Student: The target is a peptidase S24/S26A/S26B/S26C domain-containing protein from Gammaproteobacteria.

Target sequence: MDLNQALIRHPSATFILIAAGESMIDAGIHPGDKLIVDRSVEAVDGKIVIAALEGELTVKRLSRKANRVQLLPANPKFKSIDITEDSEMVIWGVVMNIIHTPS

Starting minibinder sequence: QKVTKKEVDEQEKELKKEMKKAGIKVEKLKIQPGGDKYIEMLLNVEAIKNKKIVKMLTKFLDKAFKYLEQQAQ

Here is the predicted structure of the unmutated complex.
């Protein structure tokens, strides 16, 4: 089996990024990890997303509950981010796989 | 309207030039060649804090994926 076939379900909607921060450590995302991201997957509550927010790229868990949208870290040292009507947020896609290369 | 490979390549070149001007290192930013085509953006999430660059990256993604969707049909 080709690794691309195993990990990339929608090639024409998939891109790969590198994690740089520590905000998602408790979700298993460490600095240097490759993130396989699919823009065709609906970003529903609980998904880990890549978002462009206020001119920054970030990886966070999306919370969509009632009238409140938040970007949640998976690290107690980081704060949640409330998304309001005035926020400039574009969701790039949903993280489908995390590729960690042990050192 | 159809997106051509040339249009994607030109936008990639412009984006790389702007990223270099902003001091942002880009290891790889292109459509993966060969079989199943996907986009490699080997750049650090959360290390990019530049509104112009983030908007250009977003536009590049939209155009590149539109091109890839056309190729898959």
């Amino acid at each position: 089996m080709d690794l691309n076939q195993a990990l990339i379900r929608h090639p024409s909607a998939t891109f790969i990024l590198i994690a740089a921060g520590e905000s998602m450590i408790d979700a298993g995302i460490h600095p240097g990890d490759k993130l396989i991201v699919d823009r065709s997957v609906e970003a529903v509550d609980g998904k880990i997303v890549i978002a462009a927010l206020e001119g920054e790229l970030t990886v966070k868990r999306l919370s969509r509950k009632a009238n409140r949208v938040q970007l949640l870290p998976a690290n107690p040292k980081f704060k949640s981010i409330d998304i309001t009507e005035d926020s400039e947020m574009v969701i790039w896609g949903v993280v489908m796989n995390i590729i960690h290369t042990p050192s | 309207q159809k997106v051509t490979k040339k249009e994607v390549d030109e936008q990639e070149k412009e984006l790389k030039k702007e990223m270099k001007k902003a001091g942002i290192k880009v290891e790889k930013l292109k459509i993966q060649p060969g079989g199943d085509k996907y986009i490699e953006m080997l750049l650090n999430v959360e290390a990019i804090k530049n509104k112009k660059i983030v908007k250009m990256l977003t536009k590049f993604l939209d155009k590149a994926f539109k091109y890839l969707e056309q190729q898959a049909q």

Tutor: Every structure and binding effect we discuss is a computational prediction, not a measurement.

Student: My colleague thinks the binder edit L43F weakens binding relative to the starting design, our baseline. Is that so?

Tutor: No, predicted binding is comparable. Position 43 lies in the binder's second strand and hydrogen-bonds to target I18 through its backbone, which phenylalanine does just as leucine does. Nearby, binder L42 gains contact with target I16 and K34, while binder E46 trades hydrogen bonds to target S23 and T58 for one to A20.

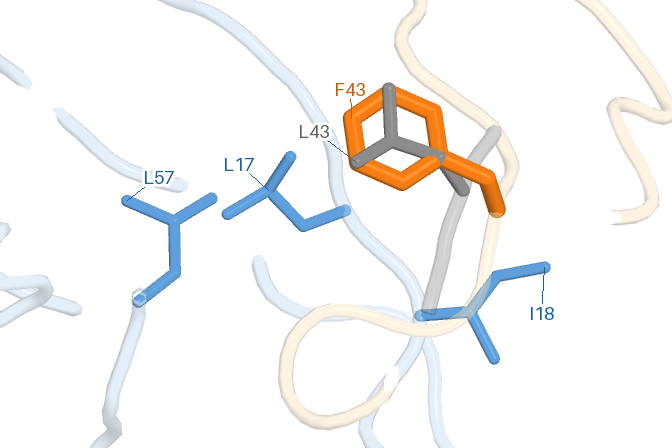
L43F near target L17, I18 and L57, with the old side chain gray, the new one orange and target residues blue. In every panel, a dashed line is a polar contact in that particular model; a bond that most other predictions lack is treated as absent in the text.

Student: Is F65Y worth synthesizing if I want tighter binding?

Tutor: Probably not; predicted binding looks unchanged. F65, in the binder's second helix, rests against target S12 through F15 and R39. Tyrosine keeps S12, A13 and R39 but loses T14 and F15, and its added hydroxyl brings no apparent benefit.

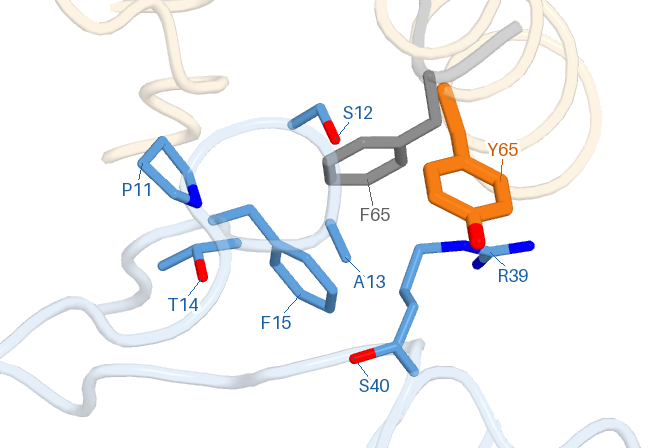
F65Y beside target S12, A13, T14, F15 and R39.

Student: Does L61V/L68A represent an improvement?

Tutor: No, it is predicted to be neither better nor worse. Both edits shrink side chains on that helix. Valine at 61 keeps target W92 and exchanges F15 for R39, while alanine at 68 still reaches target S12. Neither leucine's full bulk seems essential.

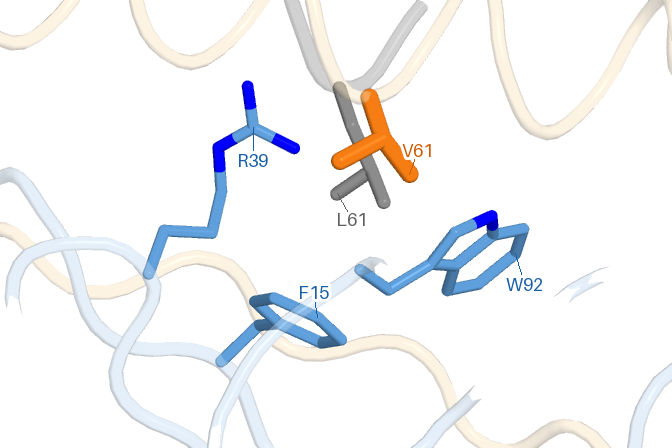
L61V with target F15, R39 and W92.

Student: Does L43F/A47P/K51R bind more tightly or more loosely than the baseline?

Tutor: Neither; it is expected to bind about as well. Arginine at 51 adds salt bridges to target E54 and E88, and proline in the binder's loop settles against target A20. However, F43 loses the backbone bond to target I18, and binder V45 loses target T58 and V59. The gains and losses may cancel.

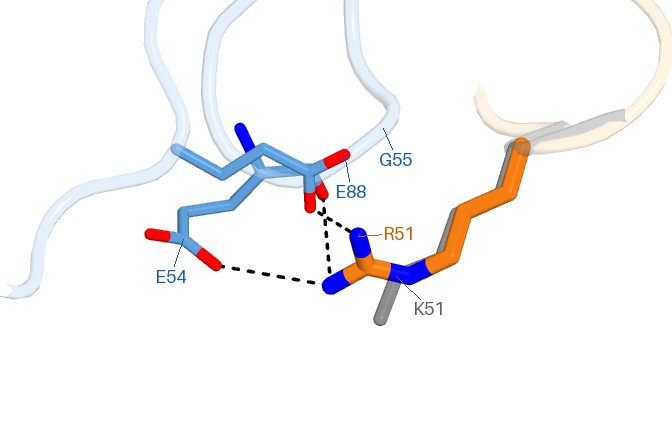
K51R with target E54, G55 and E88.

Student: Is my colleague right that K37P binds more poorly?

Tutor: No, computed binding is comparable. Position 37 is in the loop just before the binder's second strand. Lysine and proline alike only graze target P11 and S12, so little changes at the interface.

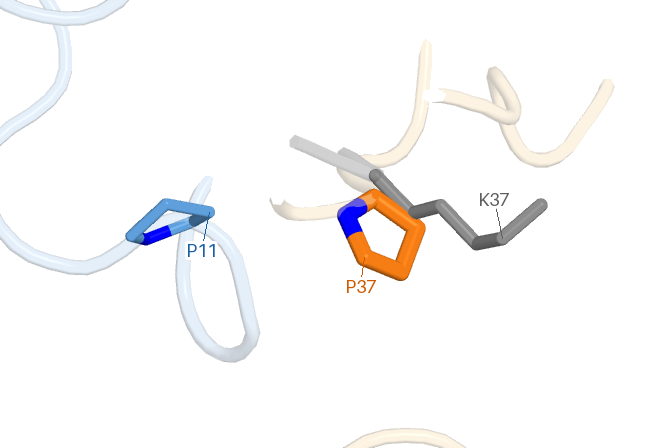
K37P near target P11.

Student: Would M41F/L43I/I48V be worth making for tighter binding?

Tutor: Probably not; the prediction is about level. On the strand, F41 keeps methionine's contacts with target L17 and W92 and adds F15, while I43 picks up L17. In the loop, V48 holds target L57 as isoleucine does. These hydrophobic swaps all preserve the backbone hydrogen bonds.

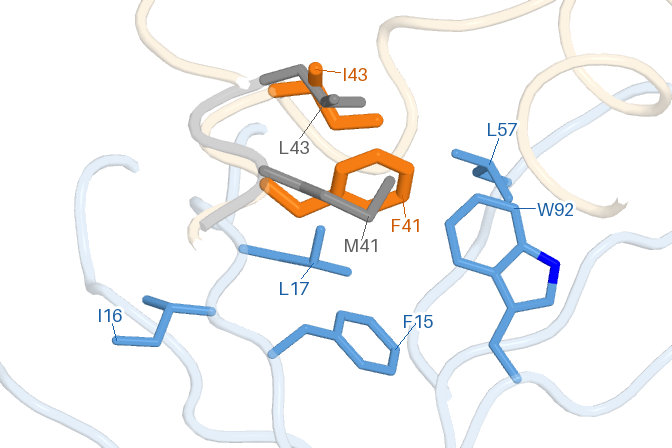
M41F and L43I with target F15, I16, L17, L57 and W92.

Student: Is M41L/E46D an improvement?

Tutor: No, modelled binding is much the same. Leucine at 41 keeps target L17 but loses W92. The shorter acid at loop position 46 gives up a hydrogen bond to target S23, yet retains its bond to target T58 and its salt bridge with K60, which may be enough.

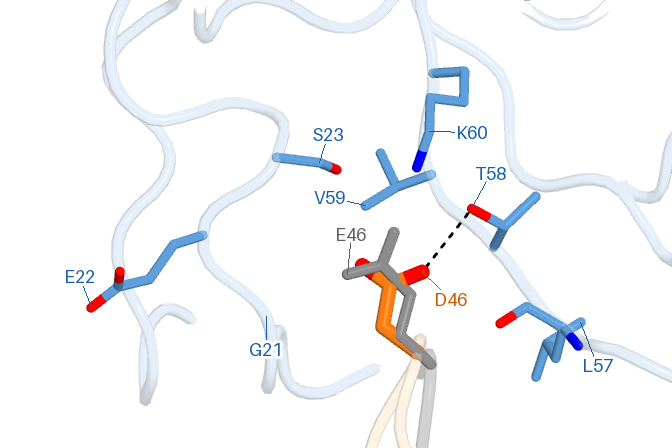
E46D with target S23, L57, T58 and K60.

Student: Is Y38R tighter or looser than the baseline?

Tutor: Neither, by prediction. The binder's Y38 lies across target I8, T14 and I16, whereas arginine hardly reaches the surface, and binder I39 loses its backbone bond to target T14. The contacts don't explain why this costs so little.

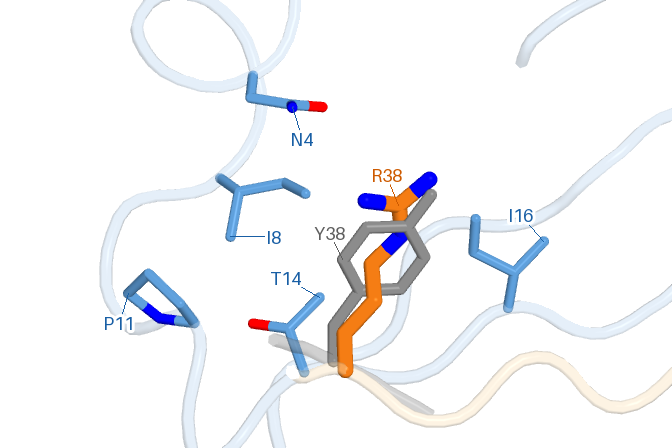
Y38R near target I8, P11, T14 and I16.

Student: My colleague expects D36R/N44E to bind more poorly. Do you agree?

Tutor: No, it is predicted to bind more strongly, and this mutant becomes the baseline. At the strand's end, E44 keeps asparagine's contact with target A20 and adds I18. In the loop, R36 only brushes target P11, which aspartate rests against. Binder L42 also gains target I16. Broader packing along the strand may help, but neither edit can be credited alone.

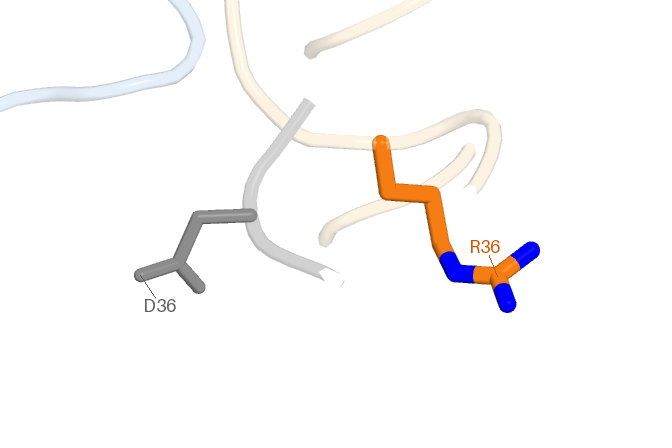
D36R, with the old binder laid onto the new pose and no target residue close enough to draw.

Student: Is A47P/L61P/L68M worth synthesizing?

Tutor: No, it is predicted to bind far worse, and no reliable bound arrangement emerges. I suspect L61P. The leucine sits within a helix, against target F15 and W92, and proline cannot donate the backbone hydrogen bond a helix needs. Earlier mutants tolerate A47P and smaller residues at 61 and 68, though none isolates the cause.

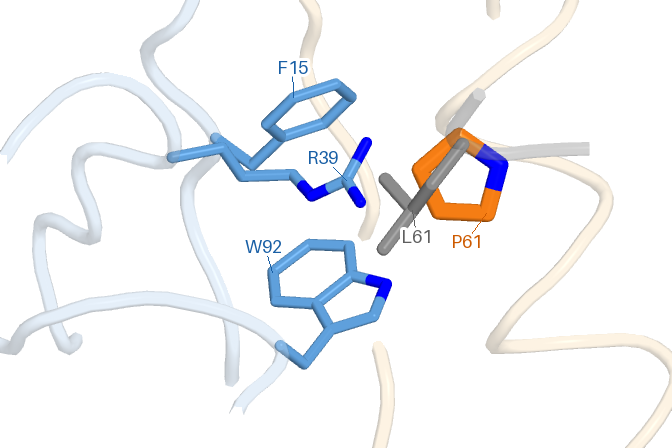
L61P with target F15, R39 and W92.

Student: Does E44I/V54G/D62E improve on the baseline?

Tutor: No, it is a large predicted regression. Glycine at 54 removes valine's packing against target A52, G55 and E56, and may loosen the binder's helix. E62 fails to keep aspartate's salt bridge with target R39, and I44 loses target I18. Binder N50 also loses its backbone bond to target G55. Any of these could contribute.

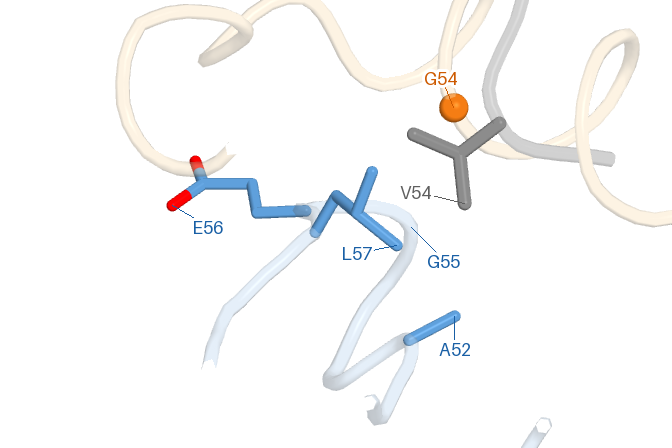
V54G with target A52, G55, E56 and L57.

Student: Does L43F/T58E/E69D bind more tightly or more loosely?

Tutor: More tightly, by prediction, so all three edits carry forward. Near the helix's end, D69 hydrogen-bonds to target S12, which glutamate only skims. E58 preserves threonine's hydrogen bond and packing with target W92, and F43 keeps target L17 and I18. Since L43F alone is neutral in the starting design, the helix edits or the combination may be responsible.

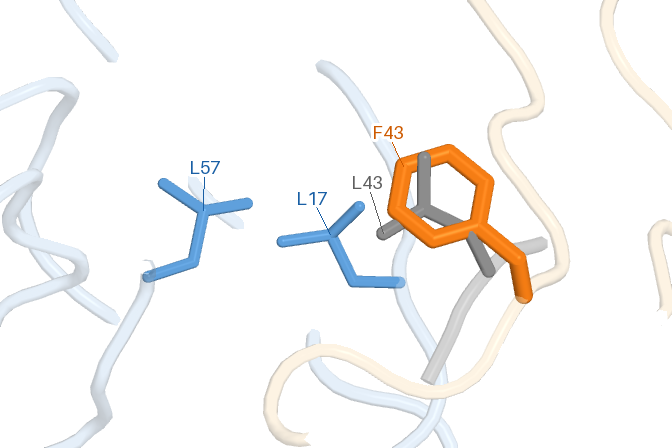
L43F with target L17 and L57.

Student: Is it true, as my colleague thinks, that Q32V/I48V binds more poorly?

Tutor: No, computed binding is stronger, and this is the new baseline. Position 32, in the binder's first strand, has no lasting target contact before or after, and V48 keeps the same hold on target L57. Binder R36 gains a hydrogen bond to target N4. Valine favors strands and might steady the fold, but the edited residues' contacts don't explain the gain.

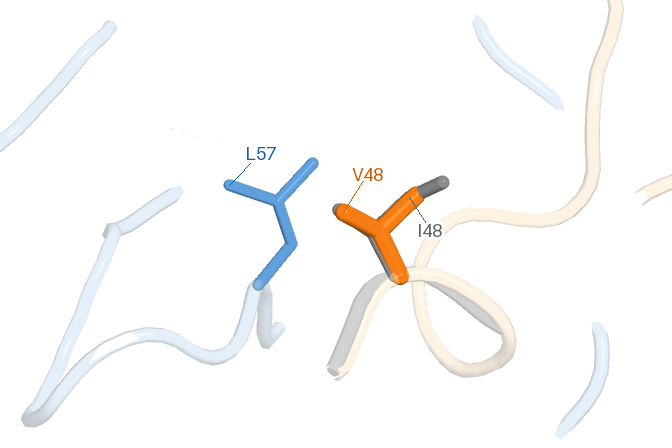
I48V beside target L57.

Student: Should I make R36F/K37L/K55R for tighter binding?

Tutor: No, it is expected to bind far worse. In the baseline, binder R36 hydrogen-bonds to target N4 and the backbone of I8. Phenylalanine packs there but cannot supply those bonds. On the helix, R55 loses lysine's salt bridge with target E88, while L37 stays marginal. Binder Y38 also loses target P11 and T14, so the cost may be shared.

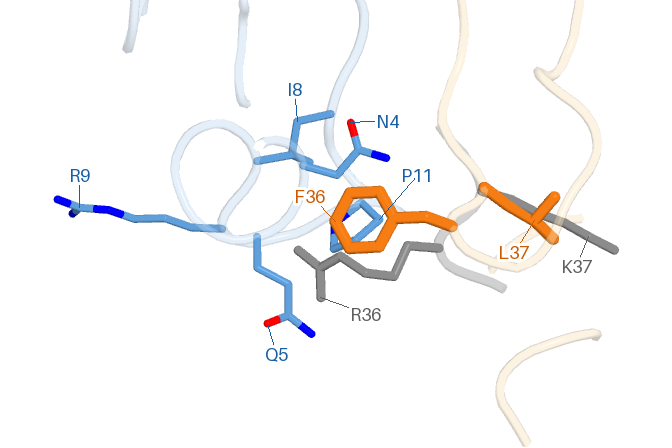
R36F and K37L with target N4, Q5, I8, R9 and P11.

Student: Is R36Y/N50D an improvement?

Tutor: No, predicted binding is neither better nor worse. Tyrosine packs against target N4, Q5 and I8 and hydrogen-bonds to D2, perhaps making up for arginine's lost bonds. In the binder's loop, D50 keeps the backbone bond to target G55. Position 36 apparently accepts a ring that carries a polar group.

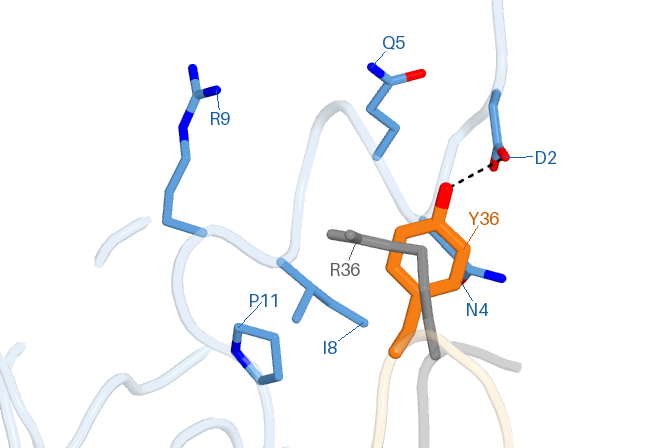
R36Y with target D2, N4, Q5, I8 and P11.

Student: Would Y38M/M41F/L57G bind more tightly or more loosely?

Tutor: Far more loosely, according to the prediction. Glycine at binder position 57 removes leucine's packing on target W92. F41 keeps its backbone bond but loses target F15, L17 and W92, and M38 loses target T14. An earlier mutant tolerates M41F and another tolerates Y38R, so I suspect the glycine, which both uncovers the tryptophan and tends to destabilize helices.

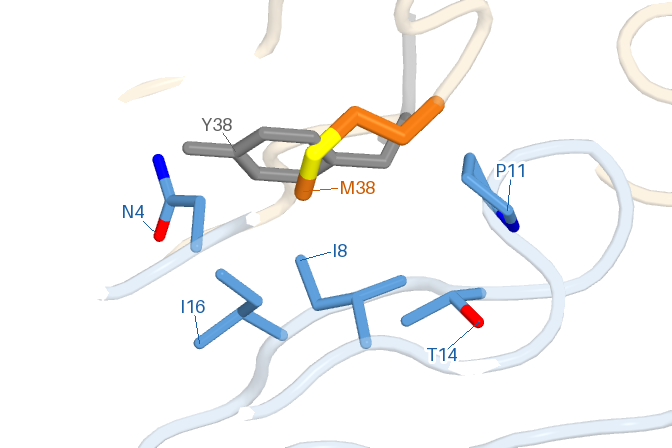
Y38M with target N4, I8, P11, T14 and I16.

Student: My colleague thinks K37P would weaken the present baseline. Would it?

Tutor: No, it is predicted to bind more strongly, and we keep it. Proline itself only grazes target I8. Around it, binder R36 gains packing on I8 while losing its bond to target N4, and binder V45 regains target V59. The same edit is neutral in the starting design, so a stiffer loop may help only in this changed setting, perhaps by positioning R36.

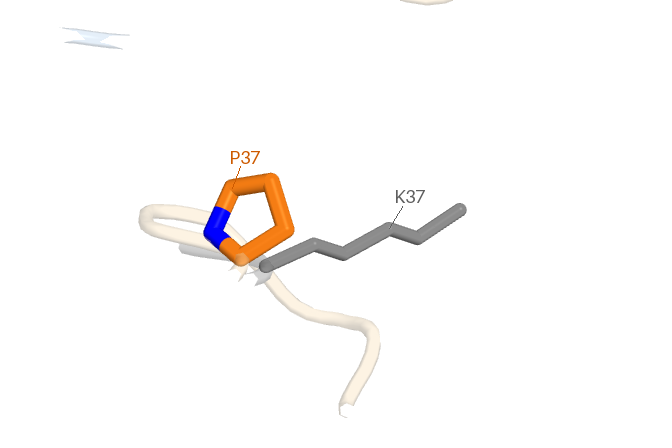
K37P, with no target residue close enough to draw.

Student: Is R36L/M41E worth synthesizing?

Tutor: No, predicted binding is far worse. Leucine at 36 loses arginine's hold on target N4, Q5 and I8. Glutamate at 41 loses methionine's packing on target F15, L17 and W92, along with the backbone bond to I16, and binder I39 loses its bond to target T14. A charge in this hydrophobic patch plausibly disrupts the strand pairing, though both edits may matter.

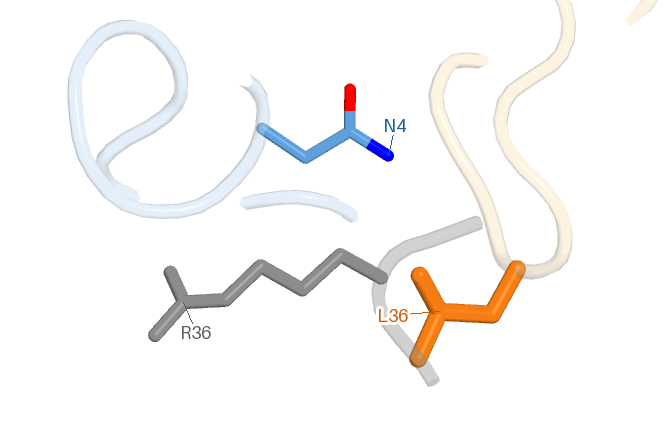
R36L near target N4, with the old binder laid onto the new pose.

Student: Which design is best overall?

Tutor: The one carrying Q32V/D36R/K37P/L43F/N44E/I48V/T58E/E69D. It is predicted to bind far better than the start, with a confidently modelled interface.

Final sequence: QKVTKKEVDEQEKELKKEMKKAGIKVEKLKIVPGGRPYIEMLFEVEAVKNKKIVKMLEKFLDKAFKYLDQQAQ

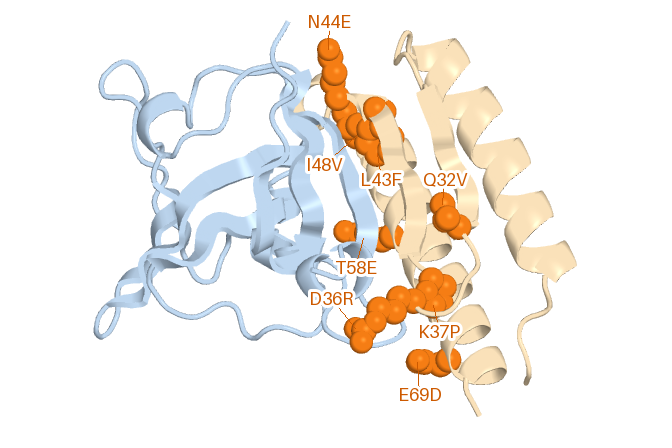
The final complex, with the target pale blue, the binder pale orange and side chains that differ from the start as orange spheres.

Student: What does this target want from a binder?

Tutor: The predictions favor backbone pairing supported by hydrophobic packing. Binder I39, M41, F43 and V45 pair with target T14, I16 and I18, while binder V48 and N50 bond to target L57 and G55. Position 41 suits methionine, leucine or phenylalanine, and 43 and 48 also accept several hydrophobic side chains.

On the helix, they favor hydrophobic residues at binder 54, 57 and 61, the last two covering target W92, and an aromatic ring at 65. Polar groups complete the interface: binder E58 bonds to target W92, D62 to target R39 and D69 to target S12. In the loop, they favor a large hydrogen-bonding side chain at 36, such as arginine, followed by proline.

Avoid proline or glycine in the contacting helix, a charge at 41, and purely hydrophobic residues at 36. Be wary too of lengthening binder D62 or K55, as both lose their salt bridges. Each warning comes from a mutant with several edits, so the individual blame remains an inference.